# Nanobody mutations at the interface with a FAS1 domain-containing protein

The target is a FAS1 domain-containing protein from Bacteroidales.

Target sequence: MKKIAKQIKGWMTILIFMLSVSSCIQDNFWYSGVSNGKFDGSLLEYLEAPGHSYNWDSTALMVRHAGEEIVRIFEGNDPDLKEITFFGPTNHSIRRYMLEKGIKRVTDMDPTWCAAQLKRHIVKGKIYRDDVPAGKPATSGAAVGEGGKDYTTLAGNRIHLYTYKTDYNGVAEMGPVTLFGSSLDSPFGVKNFEELASTNIEPNNCVVHSLGYDFTLGNM

Starting nanobody, numbered sequentially along the chain: QVQLQESGGGLVQPGGSLRLSCAASGFTVGEYFMNWVRQAPGEGREWVSSISPIGGRTYYADSVKGRFTIARDNVKNTLYLLMDSLKSDDTAVYYCAREGPSDYDDDDDVFSWGQGTQVTVSS

Co-folded model of the target and the binder:
Amino acid sequence: MKKIAKQIKGWMTILIFMLSVSSCIQDNFWYSGVSNGKFDGSLLEYLEAPGHSYNWDSTALMVRHAGEEIVRIFEGNDPDLKEITFFGPTNHSIRRYMLEKGIKRVTDMDPTWCAAQLKRHIVKGKIYRDDVPAGKPATSGAAVGEGGKDYTTLAGNRIHLYTYKTDYNGVAEMGPVTLFGSSLDSPFGVKNFEELASTNIEPNNCVVHSLGYDFTLGNM
Amino acid sequence: QVQLQESGGGLVQPGGSLRLSCAASGFTVGEYFMNWVRQAPGEGREWVSSISPIGGRTYYADSVKGRFTIARDNVKNTLYLLMDSLKSDDTAVYYCAREGPSDYDDDDDVFSWGQGTQVTVSS
């Protein structure tokens, strides 16, 4: 049964890829990597959507592996969590953890641990990039710099967020506004991260901030 | 058939330099997220460095930043790790690892691995 399912999945993947290469419709938008912010679907549907596999397919598997409580949250079906913000570990964050632990498949991870980790990445309520106060990078040795704001996740750990306008062509503060953060309660000490260069991604009732590729799952 | 073959390891004194190579076949190295990973005797695996397919962005573990450089040559289909200012703590078997394809299912291994190359830094 698994061999037949893999063959069918392989066929469908090839077909989808060929169609997207030839498209002059909204599917071109998916493969260009352009985010218009809005996505008409749940957070879980966003993670599983065609064209999102590069960043999100391991994350989606991790969510499903974590169990029904987590799936209900990511589907937007938890009555106590009408709106959330997901600081999303991408595929590479999850795979880096797996690589260091010698784990071969996402479904080989402990599902209780997966659920606990995902809760460390979720804040109740919507947090748009522009809602985050301006701040500055921490200086050497400091946990946080000036400005910004602390947020508490579903797991009770704290995330410090700030926006920062980087330099462009050597001119101060002419670069894009970027969201930066620090996991203040990581079991490995304060861990810094930044958002990938995407705008507020908005599935239904959710804001997604994609974490940089060098963030390692477990460090939040 | 995906194959990765590492080379360029050896014995070197502290402060020395080495260049590791990972010759790839069965796929295009520039199309995948590629990794260097090391494992010291009696220790777990440690991620060292990565290079992304799009934009060729590079990422380094804190323990090697400023000393190691990941690079690729898409013409030779080869991944490199340039190691400078080597320390005894860098002694390990170094592996090249390809992250799996997009759209893998839950039964597929995430990584394809080479056999590794030994780096020994000895005073």
């Amino acid at each position: 049964m698994k061999k037949i399912a893999k063959q069918i999945k392989g066929w469908m993947t090839i077909l989808i890829f060929m169609l997207s290469v030839s498209s002059c419709i909204q599917d071109n938008f998916w493969y260009s990597g352009v985010s218009n912010g809005k996505f008409d679907g749940s957070l879980l549907e966003y993670l599983e959507a065609p064209g999102h596999s590069y960043n999100w397919d391991s994350t989606a598997l991790m969510v499903r592996h974590a169990g029904e409580e987590i799936v209900r949250i990511f589907e937007g079906n938890d009555p106590d969590l009408k709106e959330i913000t997901f600081f999303g570990p991408t595929n590479h964050s999850i795979r880096r953890y797996m690589l260091e632990k010698g784990i071969k498949r996402v479904t080989d991870m402990d599902p209780t641990w997966c659920a606990a980790q995902l809760k460390r990445h979720i804040v109740k309520g919507k947090i748009y990039r522009d809602d985050v106060p301006a701040g500055k990078p921490a200086t050497s040795g400091a946990a946080v710099g000036e400005g910004g704001k602390d947020y508490t996740t579903l797991a009770g750990n704290r995330i410090h967020l700030y926006t920062y306008k980087t330099d462009y062509n050597g001119v101060a503060e002419m670069g894009p506004v970027t969201l930066f953060g620090s996991s203040l309660d990581s079991p490995f000490g304060v861990k810094n991260f930044e958002e990938l260069a995407s705008t507020n991604i908005e599935p239904n009732n959710c804001v997604v901030h994609s974490l940089g590729y060098d963030f390692t799952l477990g460090n939040m | 058939q995906v194959q990765l073959q590492e080379s360029g390891g050896g014995l070197v004194q502290p402060g020395g330099s080495l260049r590791l190579s990972c010759a790839a076949s069965g796929f295009t190295v520039g199309e995948y997220f590629m990794n260097w990973v090391r494992q010291a005797p009696g220790e777990g695996r440690e991620w060292v460095s990565s290079i992304s397919p799009i934009g060729g962005r590079t990422y380094y573990a804190d323990s090697v930043k400023g000393r190691f450089t990941i690079a690729r040559d898409n013409v030779k289909n080869t991944l490199y790790l340039l190691m400078d200012s080597l320390k005894s703590d860098d002694t390990a078997v170094y592996y090249c690892a390809r992250e799996g394809p997009s759209d893998y299912d839950d039964d597929d291994d995430v990584f394809s691995w080479g056999q590794g190359t030994q780096v020994t830094v000895s005073s």

Every structure described here, and every gain, loss or neutral effect, is computed rather than measured.

## CDR1 and the contacts around target Arg95

The first variant combines F33Y in CDR1 with D106I in CDR3. Binder Phe33 rests against target His92 and Tyr213, and binder Asp106 makes a backbone hydrogen bond with target Thr107. The variant scores below the starting design, which remains the running best. The new Tyr33 adds a hydrogen bond to target Tyr54, while Ile106 meets target Leu61 and binder Tyr104 loses that contact. The CDR3 rearrangement may outweigh the added bond, but neither mutation is tested alone.

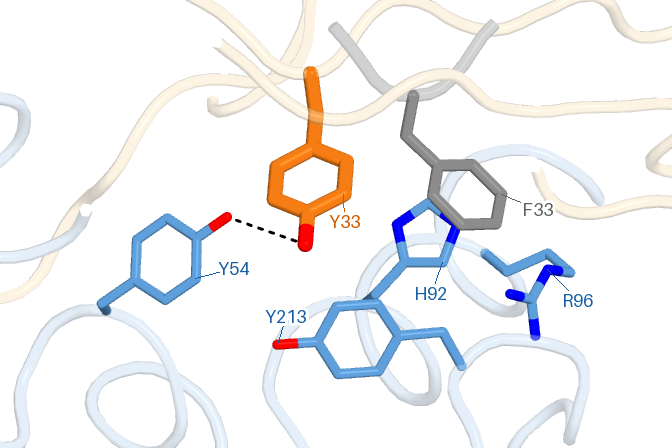
F33Y beside target Tyr54, His92 and Tyr213, with the old side chain in gray, the new one in orange and target residues in blue. These views use one predicted model apiece and draw its polar contacts as dashes; the discussion ignores those that don't recur across predictions.

Y104F and F111K alter two CDR3 aromatics: Tyr104 lies against target Leu61, and Phe111 against target Arg95, Met98 and Leu99. The predicted loss is large. The binder can no longer be placed reliably. Putting a charge on a mostly nonpolar helix face seems a likelier cause than removing a hydroxyl, though this pair cannot separate them.

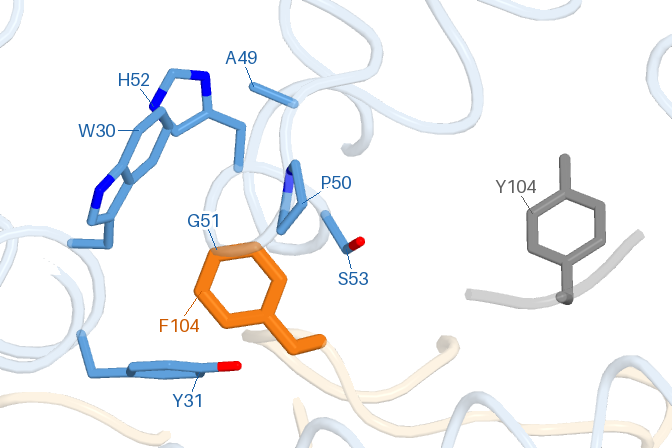
Y104F, with the variant laid onto the earlier pose, near target Trp30, Tyr31 and Ala49 to Ser53.

Next, F33I removes the binder ring beside target His92 and Tyr213, and G100S replaces a glycine that only grazes target Arg95. This variant scores about level with the running best and is not kept. In a shifted pose, binder Ile33 touches target Tyr54 and Ser100 makes a backbone hydrogen bond to target Arg95, while binder Glu99 loses its bond to target His92. These changes may roughly cancel.

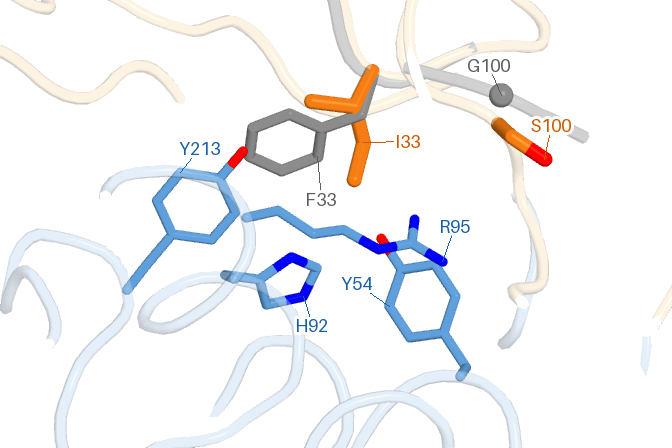
F33I and G100S with target Tyr54, His92, Arg95 and Tyr213, the old binder laid onto the new pose.

E99Q, S102Q and Y104V all fall in CDR3. Glu99 forms a salt bridge with target Arg95 and a hydrogen bond with target His92, Ser102 touches target Ser53, and Tyr104 covers target Leu61. Together the mutations underperform in silico. Binder Gln99 keeps the hydrogen bond but lacks the charge for a salt bridge, and Gln102 and Val104 hardly reach the target. Either the missing charge or the thinner packing could be responsible.

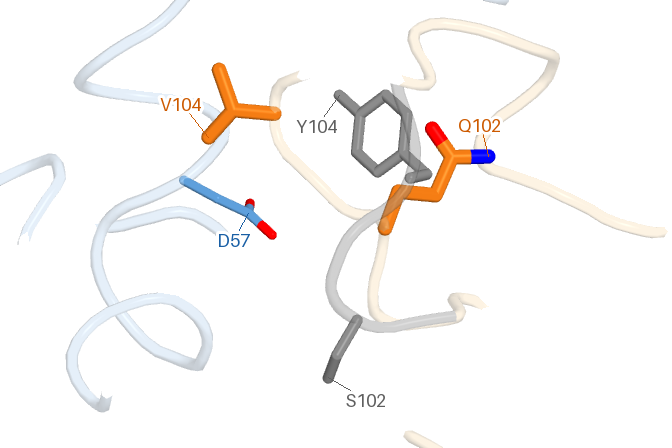
S102Q and Y104V near target Asp57, with the old binder laid onto the new pose.

Another variant joins F33I and E99Q to D109W. Besides the contacts of Phe33 and Glu99 around target His92, this affects binder Asp109, which leans on target Lys104 and pairs with target Arg105. It scores far below the running best. With no dependable pose, contacts cannot explain the result, although removing two acids that face arginines plausibly contributes.

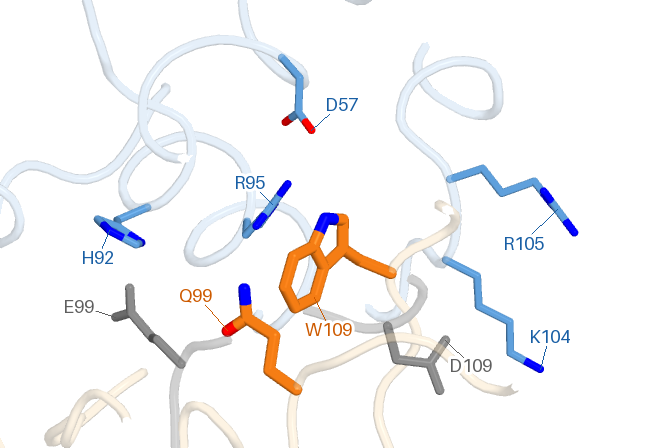
D109W and E99Q with target His92, Arg95, Lys104 and Arg105.

Y59R replaces a CDR2 tyrosine lying against target Tyr213 and Asp214, while E99D shortens the acid that engages target His92 and Arg95. The result is a predicted loss. Binder Asp99 keeps both interactions, but Arg59 touches only target Asp214, and target Glu100 loses its contact with framework Arg45 and its hydrogen bond with framework Trp47. Lost aromatic packing or the acid's shorter reach may be the cause.

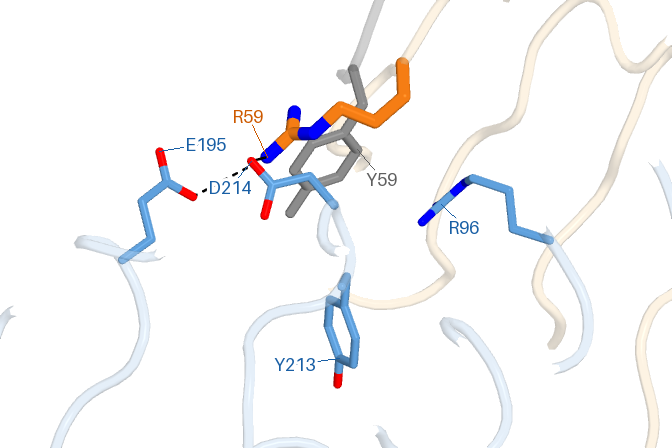
Y59R among target Arg96, Glu195, Tyr213 and Asp214.

F111E changes only the binder ring that sits on target Arg95, Met98 and Leu99. It underperforms by a wide margin in silico. No trustworthy pose emerges. Although an acid could in principle pair with target Arg95, this patch apparently needs nonpolar cover, which also fits the variant containing F111K.

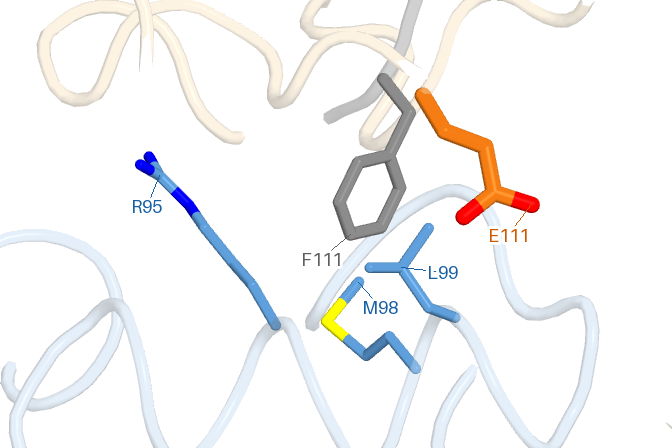
F111E facing target Arg95, Met98 and Leu99.

## The acidic stretch of CDR3 and the surrounding contacts

E31D changes a CDR1 residue with no lasting target contact, and D106P replaces the aspartate that has a backbone hydrogen bond with target Thr107. The predicted effect is neutral, so neither is retained. Binder Pro106 trades that bond for contact with target Leu61, perhaps an even exchange, and Asp31 stays out of the interface.

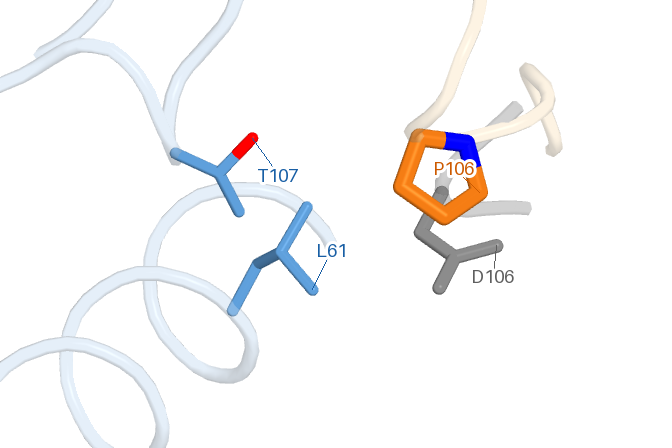
D106P beside target Leu61 and Thr107.

D108G removes a CDR3 side chain that forms a salt bridge with target Lys6. This variant outperforms the starting design in silico and becomes the running best. Gly108 itself only brushes target Lys104 and Arg105, but the pose shifts, and binder Asp103 gains a hydrogen bond to target Ser58 and a salt bridge with target Arg95. Glycine's backbone freedom may let the loop settle more favorably, even though a few other contacts disappear.

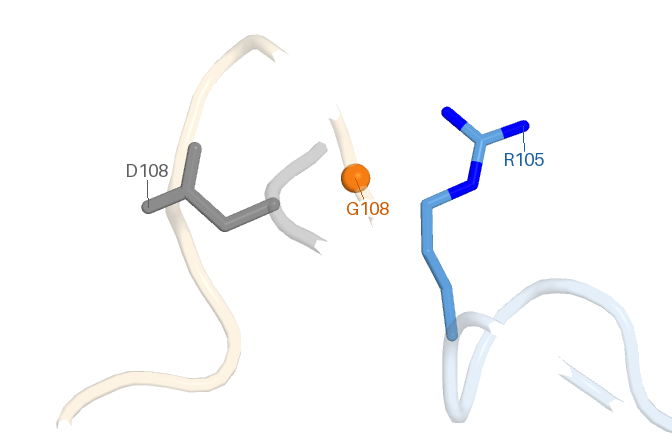
D108G near target Arg105, with the old binder laid onto the new pose.

With Gly108 in place, F111W enlarges the binder ring covering target Arg95, Met98 and Leu99. It scores below the running best. Trp111 no longer reaches target Met98, and binder Asn35 loses contact with target Leu99. Being aromatic is apparently not enough, as the bulkier indole seems to fit this surface less well.

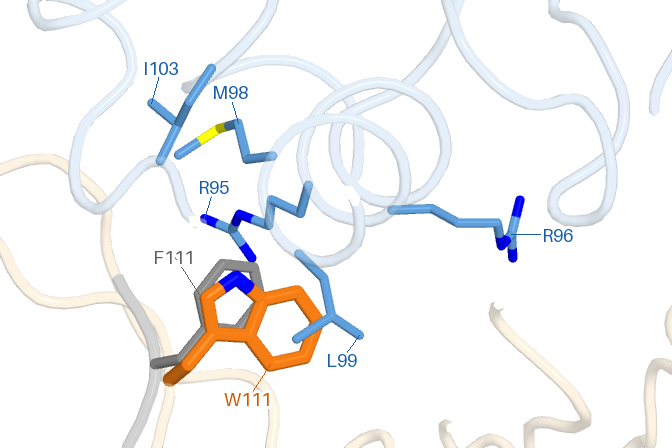
F111W against target Arg95, Met98, Leu99 and Ile103.

D103R and G108K bring positive charge into CDR3. Asp103 bonds with target Ser58 and Arg95 but sits near the like charge of target Asp57, while Gly108 skims target Lys104 and Arg105. The pair gives a predicted loss. The pose moves, both new side chains make only glancing contact, and binder Tyr104 leaves target Leu61. Losing the aspartate's bonds probably costs more than relieving its repulsion returns, though the lysine may also matter.

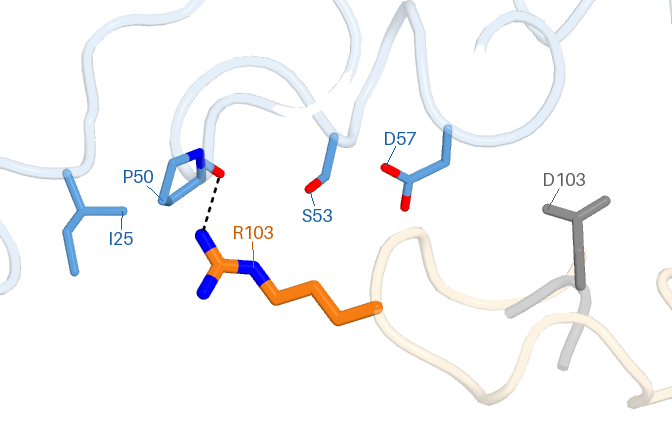
D103R near target Pro50, Ser53 and Asp57, with the old binder laid onto the new pose.

F33P puts proline in place of the CDR1 ring that contacts target His92 and Tyr213. In silico, it underperforms the running best. The pose shifts, and Pro33 scarcely meets those residues or target Tyr54. Proline is probably too short to supply replacement contacts, and it may also constrain the backbone.

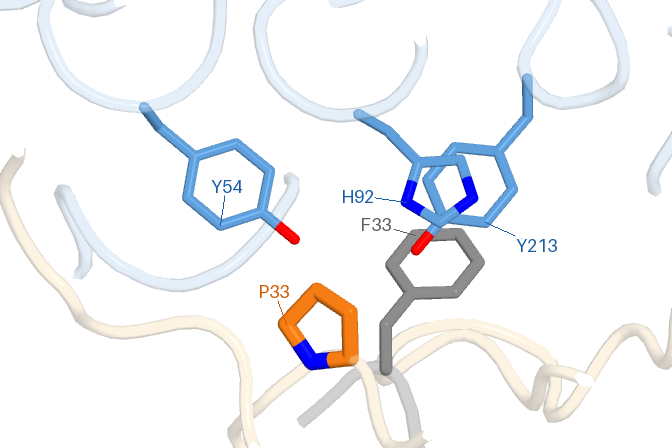
F33P with target Tyr54, His92 and Tyr213.

N35D, D109N and F111H come together. Binder Asn35 touches target Leu99, Asp109 touches target Lys104, and Phe111 spans target Arg95, Met98 and Leu99. A large predicted loss follows. In the altered pose, Asp35 and Asn109 keep their partners, but His111 misses target Met98. A more polar ring and a new charge beside target Leu99 probably suit that hydrophobic patch poorly, though no single mutation can be blamed.

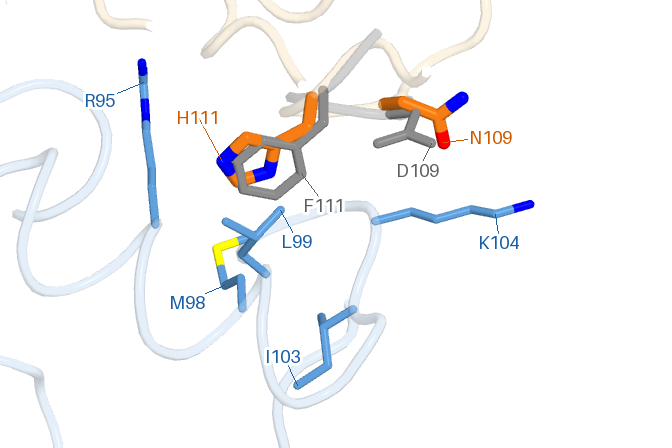
F111H and D109N with target Arg95, Met98, Leu99 and Lys104.

## CDR2, CDR1 and the flanks of CDR3

R57D reverses the charge of a CDR2 residue that has no persistent contact with the target. The variant scores about the same as the running best and is not carried forward. The new aspartate also finds no partner, which likely explains the indifference, although binder Ser50 loses a hydrogen bond to target His92.

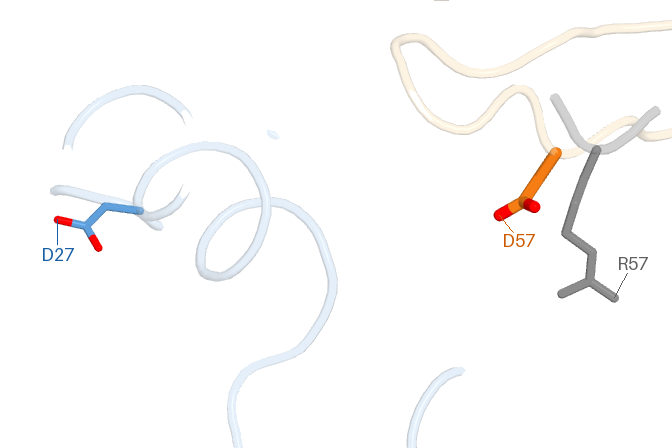
R57D with target Asp27.

S52T, P101Q and V110L span CDR2 and CDR3. Ser52 has no regular partner, Pro101 grazes target Arg95, and Val110 contacts target Arg95 and Met98 while pairing backbone to backbone with target Lys104. The variant scores above the running best, and all three mutations are kept. As the pose shifts, binder Thr52 edges up to target Tyr213, Gln101 makes no stable contact, and Leu110 keeps the backbone pairing but loses target Met98. Backbone hydrogen bonds form from binder Trp47 to target Glu100 and from binder Gly100 to target Arg95. The benefit may come from this reseating, which cannot be traced to one mutation.

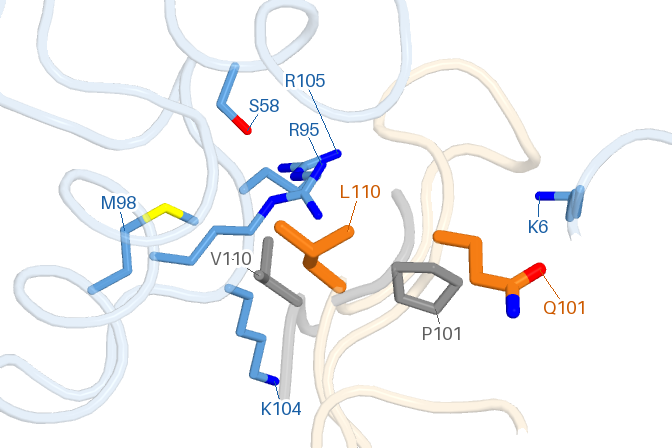
V110L and P101Q with target Arg95, Met98, Lys104 and Arg105.

F33E and I54G are then combined with the reversion L110V. Binder Phe33 now touches only target His92, Ile54 has no consistent contact, and Leu110 engages target Arg95 and Lys104. There is no clear predicted change, and the running best stands. Glu33 hydrogen-bonds to target Tyr54 and Tyr213, and Val110 recovers target Met98. These additions may be offset as binder Tyr59 leaves target Asp214 and binder Glu99 loses its bond to target His92.

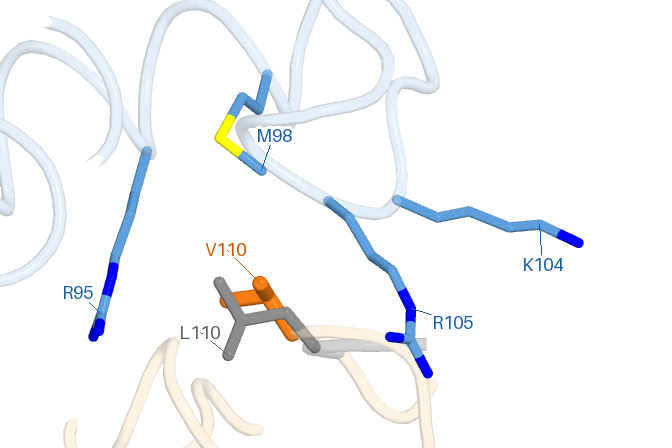
L110V with target Arg95, Met98, Lys104 and Arg105, the old binder laid onto the new pose.

F33E also appears with G100A. Here too binder Phe33 starts against target His92, while Gly100 has a backbone hydrogen bond to target Arg95. The pair yields a predicted gain and becomes the running best. Glu33 again bonds to both target tyrosines, Ala100 keeps the backbone bond, and the same Tyr59 and Glu99 contacts are lost. In addition, binder Ser50 meets target Tyr213 and Ser102 hydrogen-bonds to target Asp57. Alanine may steady the loop, but neither mutation is isolated, so the credit belongs to the combination.

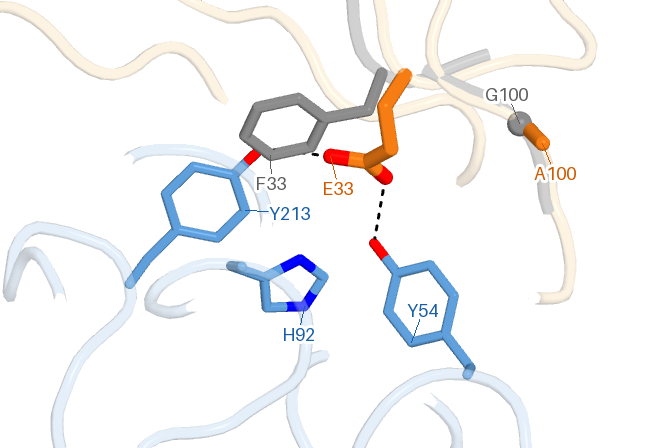
F33E and G100A with target Tyr54, His92 and Tyr213.

## The interface as a whole

The overall best design carries F33E, S52T, G100A, P101Q, D108G and V110L. It scores far above the starting nanobody, and its interface is predicted with confidence.

Final sequence: QVQLQESGGGLVQPGGSLRLSCAASGFTVGEYEMNWVRQAPGEGREWVSSITPIGGRTYYADSVKGRFTIARDNVKNTLYLLMDSLKSDDTAVYYCAREAQSDYDDDGDLFSWGQGTQVTVSS

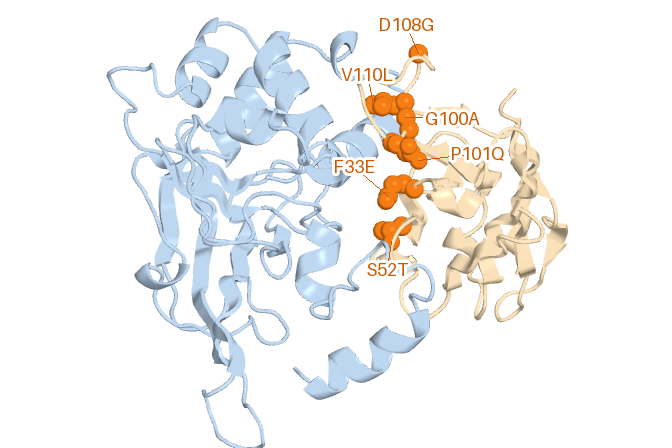
The whole final complex, with the target in pale blue, the binder in pale orange and the side chains that differ from the start as orange spheres.

The predictions favor a binder that covers the target helix bearing Arg95, Met98 and Leu99 with nonpolar side chains. Binder Phe111 is the clearest preference, since glutamate and tryptophan each lose alone, and lysine and histidine appear only in large losses. Binder Asn35, Val37 and Trp113 surround target Leu99, and framework Arg45 and Trp47 meet target Glu100. Leucine or valine serves at binder position 110, whose backbone pairs with target Lys104.

Around this core, the predictions favor acids at binder positions 99 and 103, both paired with target Arg95, and tyrosines at 59 and 104, against target Tyr213 and Leu61 respectively. The evidence for these comes from combined mutations. Binder position 33 accepts either a ring on target His92 or a side chain that reaches target Tyr54, with glutamate bonding to both target Tyr54 and Tyr213. Glycine is favored at binder position 108, and small residues fit at 100.

The changes to avoid in the binder, by these predictions, are charge or extra bulk at 111, proline at 33, and combinations that remove the acids facing target Arg95.